# Fitting a minibinder to a bacterial thioesterase-like domain

The binder covers a surface made of strands, neighboring loops and a helix on a bacterial fluoroacetyl-CoA-specific thioesterase-like domain-containing protein. It is 87 residues long and meets this target mainly through its first two helices. Every structure and effect described here comes from a computed model of the interface, not from measurement.

Target sequence: MDGILRVKVGDKGVAQLVVGDEHLAGRFMENTVEALSTPSLINLMNVACVEAVKGGLPEGWVTVSTQVDVKHLAATPKGMTVTASATLVSVEGLRLTFQVEAYDEVEKVGEGFIVRFALDPVKFNESLKRRKPVKASVAD

Starting binder: SDDDDDEELLQLFLDTIQAAIENGNGTREIIEQDFRFYFLHRGGDVSEATIEYFLNIFEEAMADPNLSASEIREILSVRIREFLASQ

Computed backbone of the complex, before any changes:
């Protein structure tokens, strides 16, 4: 069975957010700046990666990130739009590598690479539960 | 069936490894990521010793100038099947 993924190098995805309270550094850290948090930027970039390969995965399959190598280059205040884009630059079986970048309304605010693996989440979740069972809690 | 799904997963993993070798990306770092993901996705208990065992097999095979990517794939296929049969 050749090529279970229907994706190609050059496939692109885009994602946007308007910076709200839920995206600010203060959501995650105390006594910090009032700007888009790095975790929120990375999440937006991951969403762009998902959009880039949308429709190219087997039914019910997803991708998950396994490596994130991203620089957060500039701060973005609440109320501003941030746009992330992802370009698929390598397809090696189930391993997908994306070049990512992001801009706010003023300048580039991030760039880097993300590696994601395609997988069947049903099989993965079953495997994870078997490998790392969670101890039963005392029932109410 | 679960056996057909497991066989398909092994072939997809071996495809991933072979593609990396053919593209000049068959480094220990990249292939370690592939092994970790395969065993996590496929299931079962996998120790750091098991990952190291397979990485050493991979590196020995890569050091042999007479082995093609497809031959290295086959070596890994044989050794993975032996391991799975022993569990």
């Amino acid at each position: 069975m050749d090529g279970i993924l229907r994706v190609k190098v050059g496939d692109k995805g885009v994602a946007q957010l308007v910076v709200g309270d839920e995206h600010l550094a203060g959501r995650f850290m105390e006594n910090t700046v009032e700007a888009l948090s790095t975790p929120s930027l990375i999440n937006l970039m991951n969403v762009a990666c998902v959009e880039a390969v949308k429709g190219g995965l087997p039914e019910g399959w997803v991708t998950v990130s396994t490596q994130v190598d991203v620089k957060h280059l500039a701060a973005t205040p609440k109320g501003m739009t941030v746009t992330a884009s992802a370009t698929l630059v390598s397809v090696e079986g189930l391993r997908l590598t994306f070049q990512v970048e992001a801009y706010d309304e003023v300048e580039k605010v991030g760039e880097g690479f993300i590696v994601r693996f395609a997988l069947d989440p049903v099989k993965f979740n079953e495997s994870l539960k078997r490998r790392k069972p969670v101890k039963a809690s005392v029932a109410d | 069936s679960d056996d057909d799904d497991d066989e398909e997963l092994l072939q997809l993993f071996l495809d991933t490894i072979q593609a990396a070798i053919e593209n000049g990306n068959g480094t220990r770092e990249i292939i370690e990521q592939d092994f970790r993901f395969y065993f996590l996705h496929r299931g079962g208990d996998v120790s750091e010793a098991t990952i190291e065992y397979f990485l050493n097999i991979f590196e020995e095979a890569m050091a042999d100038p007479n082995l093609s990517a497809s031959e290295i794939r086959e070596i890994l296929s044989v050794r993975i099947r032996e391991f799975l049969a022993s569990q």

Each step makes substitutions in the reference, the best binder so far, which at first is the starting sequence.

## The first helix and nearby loops

What do Leu12Thr and Gly44Leu do to the strength of the complex? They are predicted to weaken it. On the binder's first helix, Leu12 rests against target Ile4 and Leu94, while the shorter threonine reaches only Leu94. Binder loop position 44 merely grazes the target either way. Lost hydrophobic coverage may be the cost, though other contacts shift too.

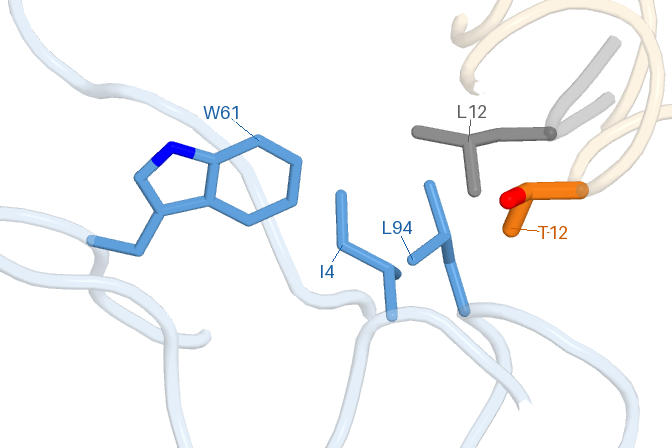
Leu12Thr, with the old side chain gray, the new one orange, and target Ile4, Trp61 and Leu94 blue. Each close-up shows one of several predicted models, with close polar atoms joined by dashes; the text goes by what most predictions agree on, which may be fewer bonds.

Does the Glu8Met and Ile30Ser variant hold onto the target as well as the reference? No, its predicted hold is far poorer, with no reliable placement. Binder Glu8 has no lasting contact, and Ile30, on the second helix, only brushes target Arg95, so the contacts do not explain the loss.

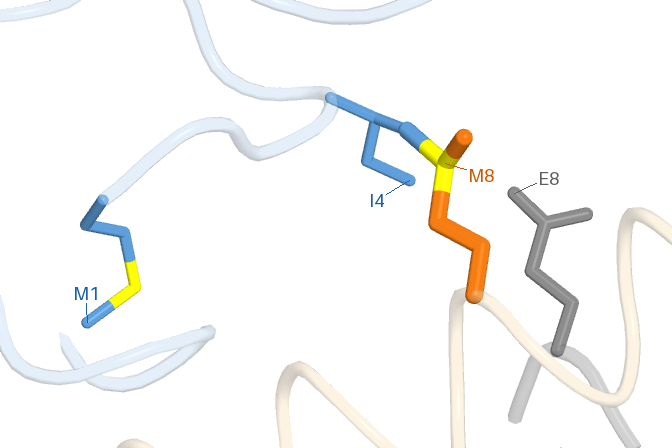
Glu8Met near target Met1 and Ile4.

Are Asp6Glu and Ala20Ser positive, negative or null for affinity? Negative, the prediction suggests. Binder Ser20 gains hydrogen bonds to target Glu92 and Arg95, but position 6 loses its salt bridge to target Lys123. The longer glutamate may misplace the charge, costing more than the serine returns.

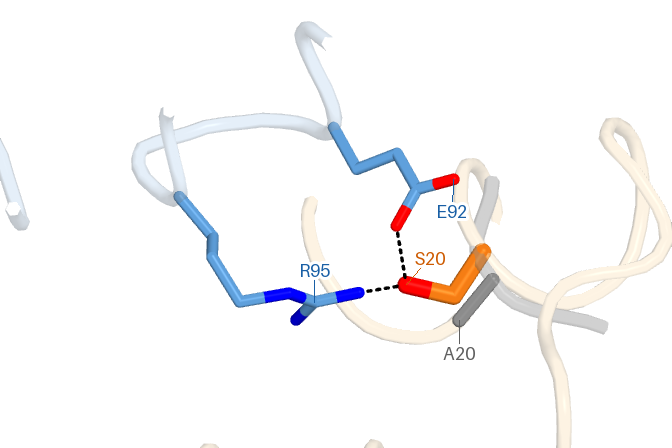
Ala20Ser with target Glu92 and Arg95.

What happens to binding with Ala19His and Asn23Lys? It is predicted to get much weaker, and the binder's position becomes uncertain. In the reference, Ala19 sits against target Glu92 and Asn23 hydrogen-bonds to it. Lysine might seem a natural partner for glutamate, but these larger side chains may spoil a close fit.

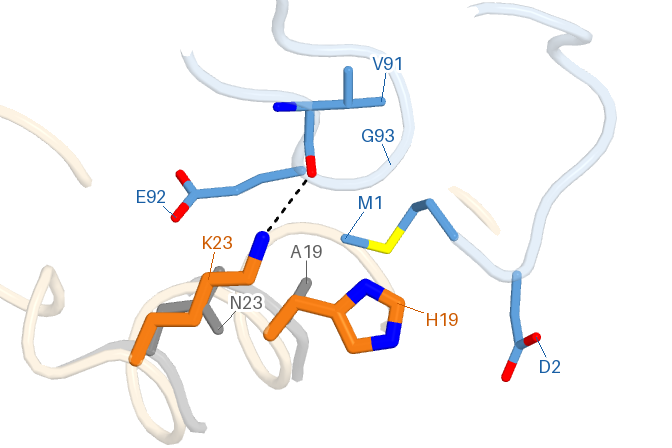
Ala19His and Asn23Lys around target Val91, Glu92 and Gly93.

Are Thr16Gln and Leu40Ser harmful or helpful to the complex? Very harmful in the model, which finds no convincing arrangement. Binder Thr16 lies against target Glu92 and Arg95 and hydrogen-bonds to the backbone of Leu94, while binder Leu40 leans on target Phe124. Glutamine may overshoot that bond, and serine offers little nonpolar surface.

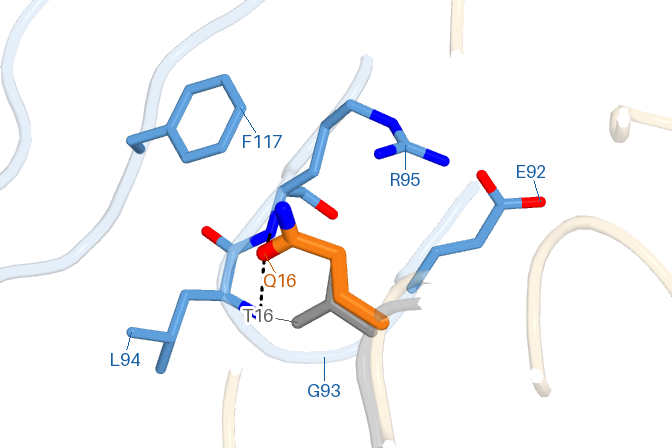
Thr16Gln beside target Glu92, Leu94 and Arg95.

What do Asn25Tyr and Phe39Met do to the strength of the complex? They sharply lower its computed strength and leave its geometry unresolved. Binder Asn25 hydrogen-bonds to target Glu92 from a loop, whereas binder Phe39 only skims target Ser127. A bulky ring may be unable to replace the small amide, though either substitution could be responsible.

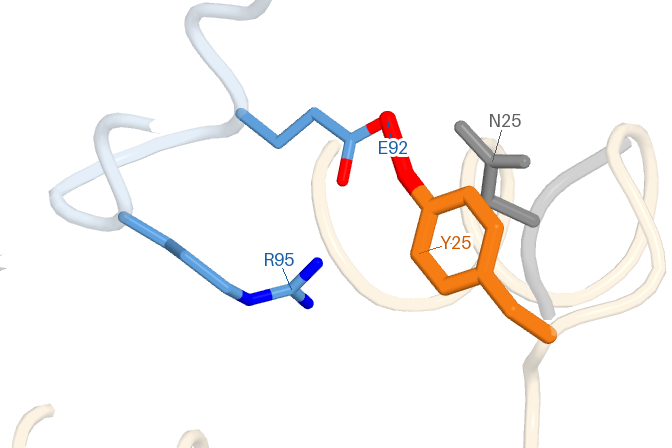
Asn25Tyr near target Glu92 and Arg95.

## Around the target's strands

With Gln33Glu and Asp34Glu, does the binder still hold on as well? No, it is expected to hold far less well, and no dependable pose emerges. On its second helix, Gln33 hydrogen-bonds to target Thr66 and touches Phe117, while Asp34 forms a salt bridge with target Arg95. Added charge beside the aromatic ring, or a displaced salt bridge, could account for this.

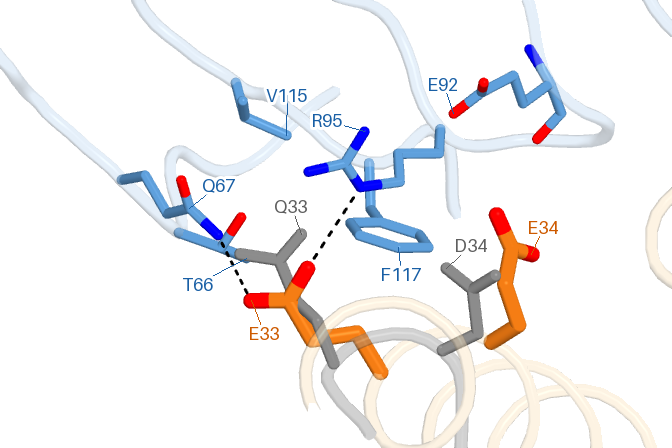
Gln33Glu and Asp34Glu with target Thr66, Arg95 and Phe117.

How do Ala20Asp and Gln33Lys rate for affinity? Strongly negative by prediction, with the binding mode left unclear. Aspartate puts an acid where binder Ala20 lightly meets target Glu92 and Arg95, risking repulsion from the glutamate. Lysine brings charge to the spot facing target Thr66 and Phe117, which may prefer a neutral partner.

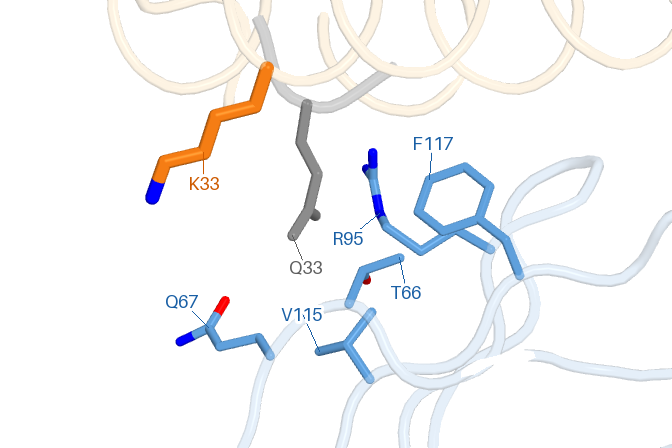
Gln33Lys near target Thr66, Arg95 and Phe117.

What happens to binding if we go with Thr16His and Val46Glu? Modelled binding falls steeply, and the binder cannot be placed with confidence. Its Val46, in a loop, hardly reaches target Arg131. Its Thr16 is more closely engaged, so a ring disrupting the hydrogen bond to target Leu94 is a plausible but unproven cause.

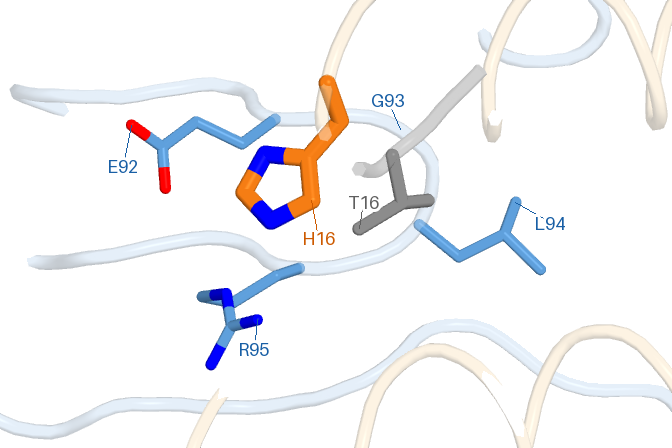
Thr16His beside target Glu92, Gly93, Leu94 and Arg95.

Do Ala19Ser and Phe37Tyr harm or help the complex? They are predicted to harm it. Binder Ser19 keeps alanine's contact with target Glu92. The binder's ring at 37, however, trades target Phe117 and Leu119 for Thr66 and Phe124, and binder His41 loses Phe124. The added hydroxyl may suit this largely nonpolar patch poorly.

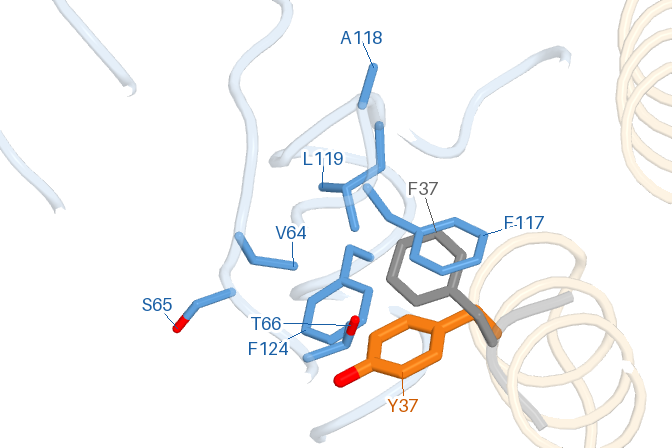
Phe37Tyr among target Thr66, Phe117, Leu119 and Phe124.

What do Phe13His and Ile30Thr do to the strength of the complex? They strengthen it in the model, and both enter the reference. Binder Phe13 has no consistent partner, but His13 settles against target Leu94. Binder Thr30 brushes target Arg95, as isoleucine does. The new Leu94 contact may supply the gain, although neither substitution is tested alone.

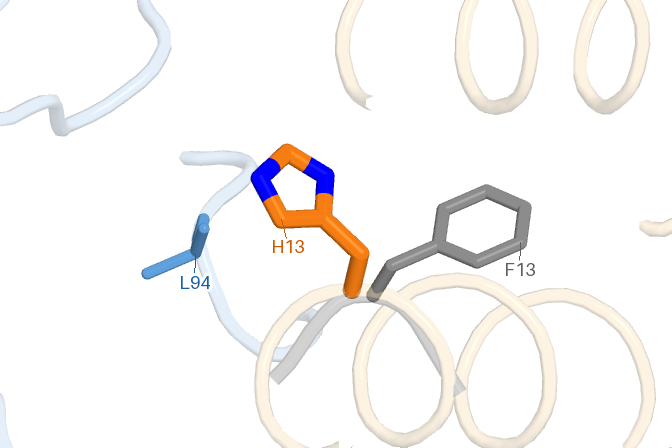
Phe13His next to target Leu94.

## The second helix and the surrounding contacts

Does the Gln33Ile and His41Gln variant hold on as well as this new reference? Yes, it is predicted to hold even better, and both substitutions carry forward. Binder Ile33 gives up the hydrogen bond to target Thr66 and instead packs against it, keeping Phe117. Binder position 41 leaves target Leu119 and the Asp120 backbone for contact with Phe124 and a backbone hydrogen bond to Ser127.

Elsewhere, binder Phe37 gains target Val64 and Thr66, and binder Thr16 gains Phe117, while binder Leu9 loses Lys123. Fuller packing across the strands may outweigh these losses.

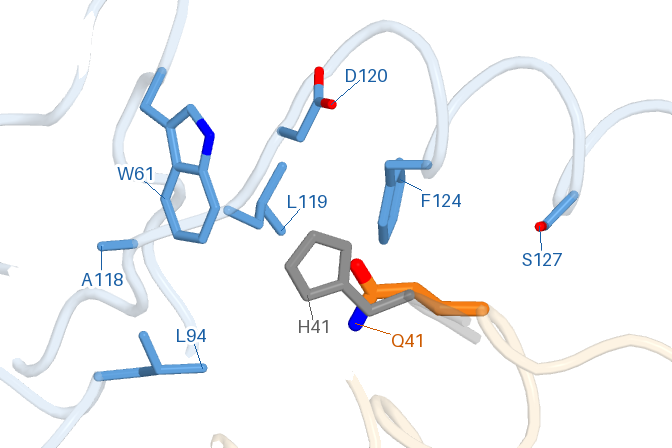
His41Gln with target Leu119, Asp120, Phe124 and Ser127.

Are Asn23Tyr and Ile33Met positive, negative or null for affinity? Strongly negative, as computed. Binder Tyr23 still touches target Glu92 but lacks asparagine's hydrogen bond, and binder Met33 keeps target Thr66 but loses Phe117. Either loss could matter, and the latter suggests that shape counts alongside hydrophobicity.

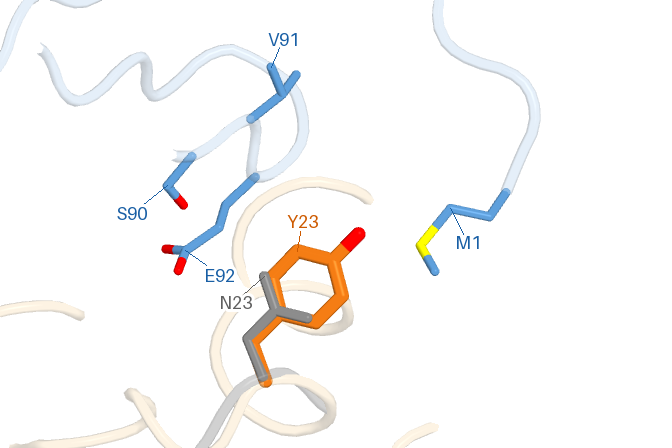
Asn23Tyr near target Ser90, Val91 and Glu92.

What happens to binding with Gln18Glu and Phe37Ile? Predicted binding is roughly unchanged, and the reference stays. Binder position 18 has no stable contact either way. Binder Phe37 spans target Val64, Thr66, Phe117 and Leu119, while isoleucine retains only Phe117. The contacts leave it unclear why the smaller footprint costs so little.

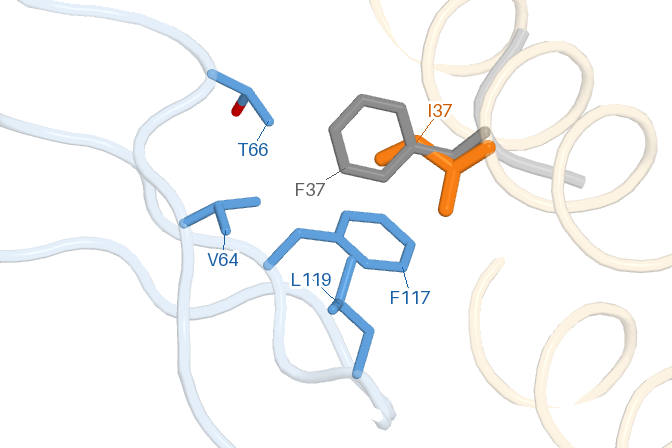
Phe37Ile with target Val64, Thr66, Phe117 and Leu119.

Are Asp5Glu and Pro65Gly harmful or helpful? Neither: the modelled effect is about neutral, and they are not kept. Binder Glu5 just reaches target Lys123, and binder position 65 stays out of contact. Neither original residue engages the target steadily, which may explain the tolerance, although binder Leu40 does lose target Leu128.

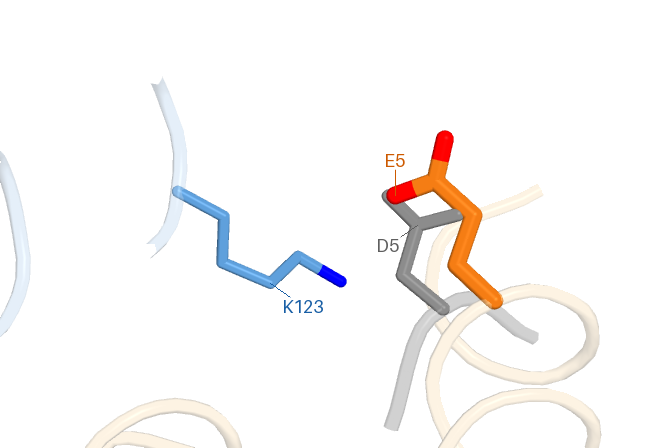
Asp5Glu near target Lys123.

What do Thr16Lys and Leu40Tyr do to the strength of the complex? They are expected to weaken it greatly, leaving no trustworthy pose. Lysine puts a long, positive side chain where binder Thr16 meets target Arg95 and Phe117. Tyrosine may be too bulky where binder Leu40 nestles against Phe124, Leu128 and Arg131 of the target's helix.

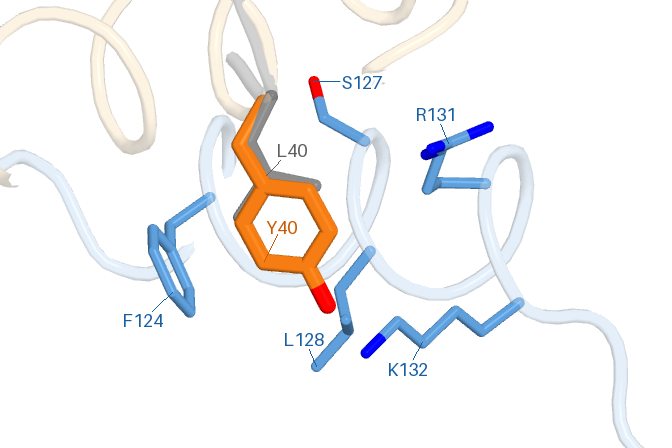
Leu40Tyr, overlaid on the reference pose, with target Phe124, Ser127, Leu128 and Arg131.

Does the Thr16Trp and Gln41Glu variant keep its hold on the target? No, its computed hold is much weaker and its placement uncertain. Tryptophan probably crowds the site where binder Thr16 bonds to the target's Leu94 backbone. Glutamate adds charge where binder Gln41 meets target Phe124, which may also contribute.

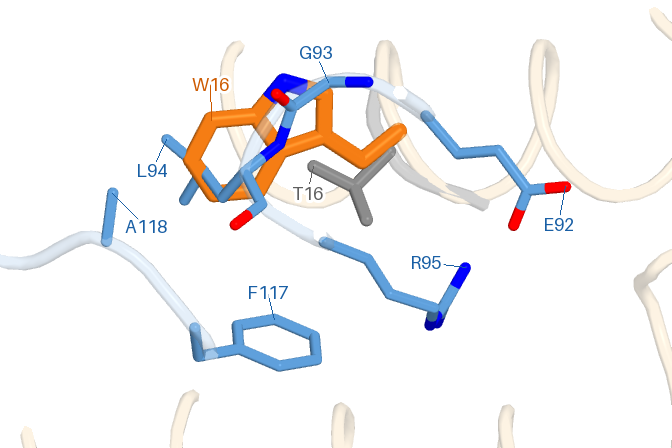
Thr16Trp, overlaid on the reference pose, with target Leu94, Arg95 and Phe117.

## The interface as a whole

The best design carries Phe13His, Ile30Thr, Gln33Ile and His41Gln. It is predicted to bind far better than the starting binder, with a confidently modelled interface.

Final binder: SDDDDDEELLQLHLDTIQAAIENGNGTRETIEIDFRFYFLQRGGDVSEATIEYFLNIFEEAMADPNLSASEIREILSVRIREFLASQ

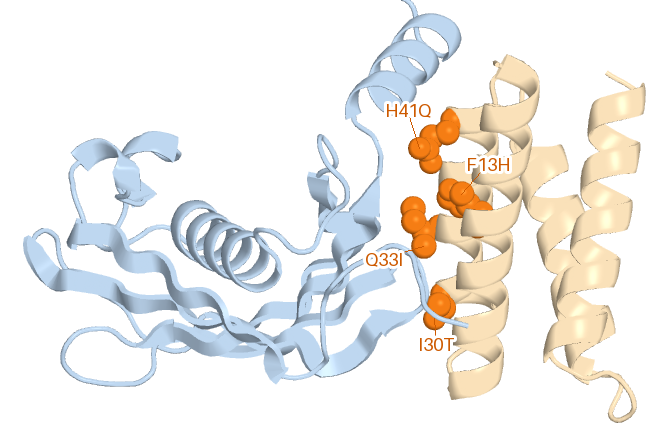
The final complex, with the target pale blue, the binder pale orange and the substituted side chains as orange spheres.

What does this target want from a binder? Around target Glu92 to Arg95, the predictions favor compact side chains with well-placed polar groups. Binder Thr16 bonds to the Leu94 backbone, Ala19 fits against Glu92, Asn23 and Asn25 hydrogen-bond to that glutamate, and Asp34 pairs with Arg95. Binder Leu12 and His13 cover target Leu94, and binder Thr30 lies against Arg95.

Over target Thr66 and Phe117, they favor nonpolar packing from binder Ile33 and from phenylalanine or isoleucine at 37. Along the target's helix, they favor binder Leu40 and a neutral Gln41 against Phe124, with binder Asp6 paired to Lys123.

Because the substitutions come in pairs, blame for any single one is an inference. Still, the predictions favor avoiding larger residues at binder positions 16, 19, 23 and 25, charge or methionine at 33, tyrosine at 37, and serine or tyrosine at 40.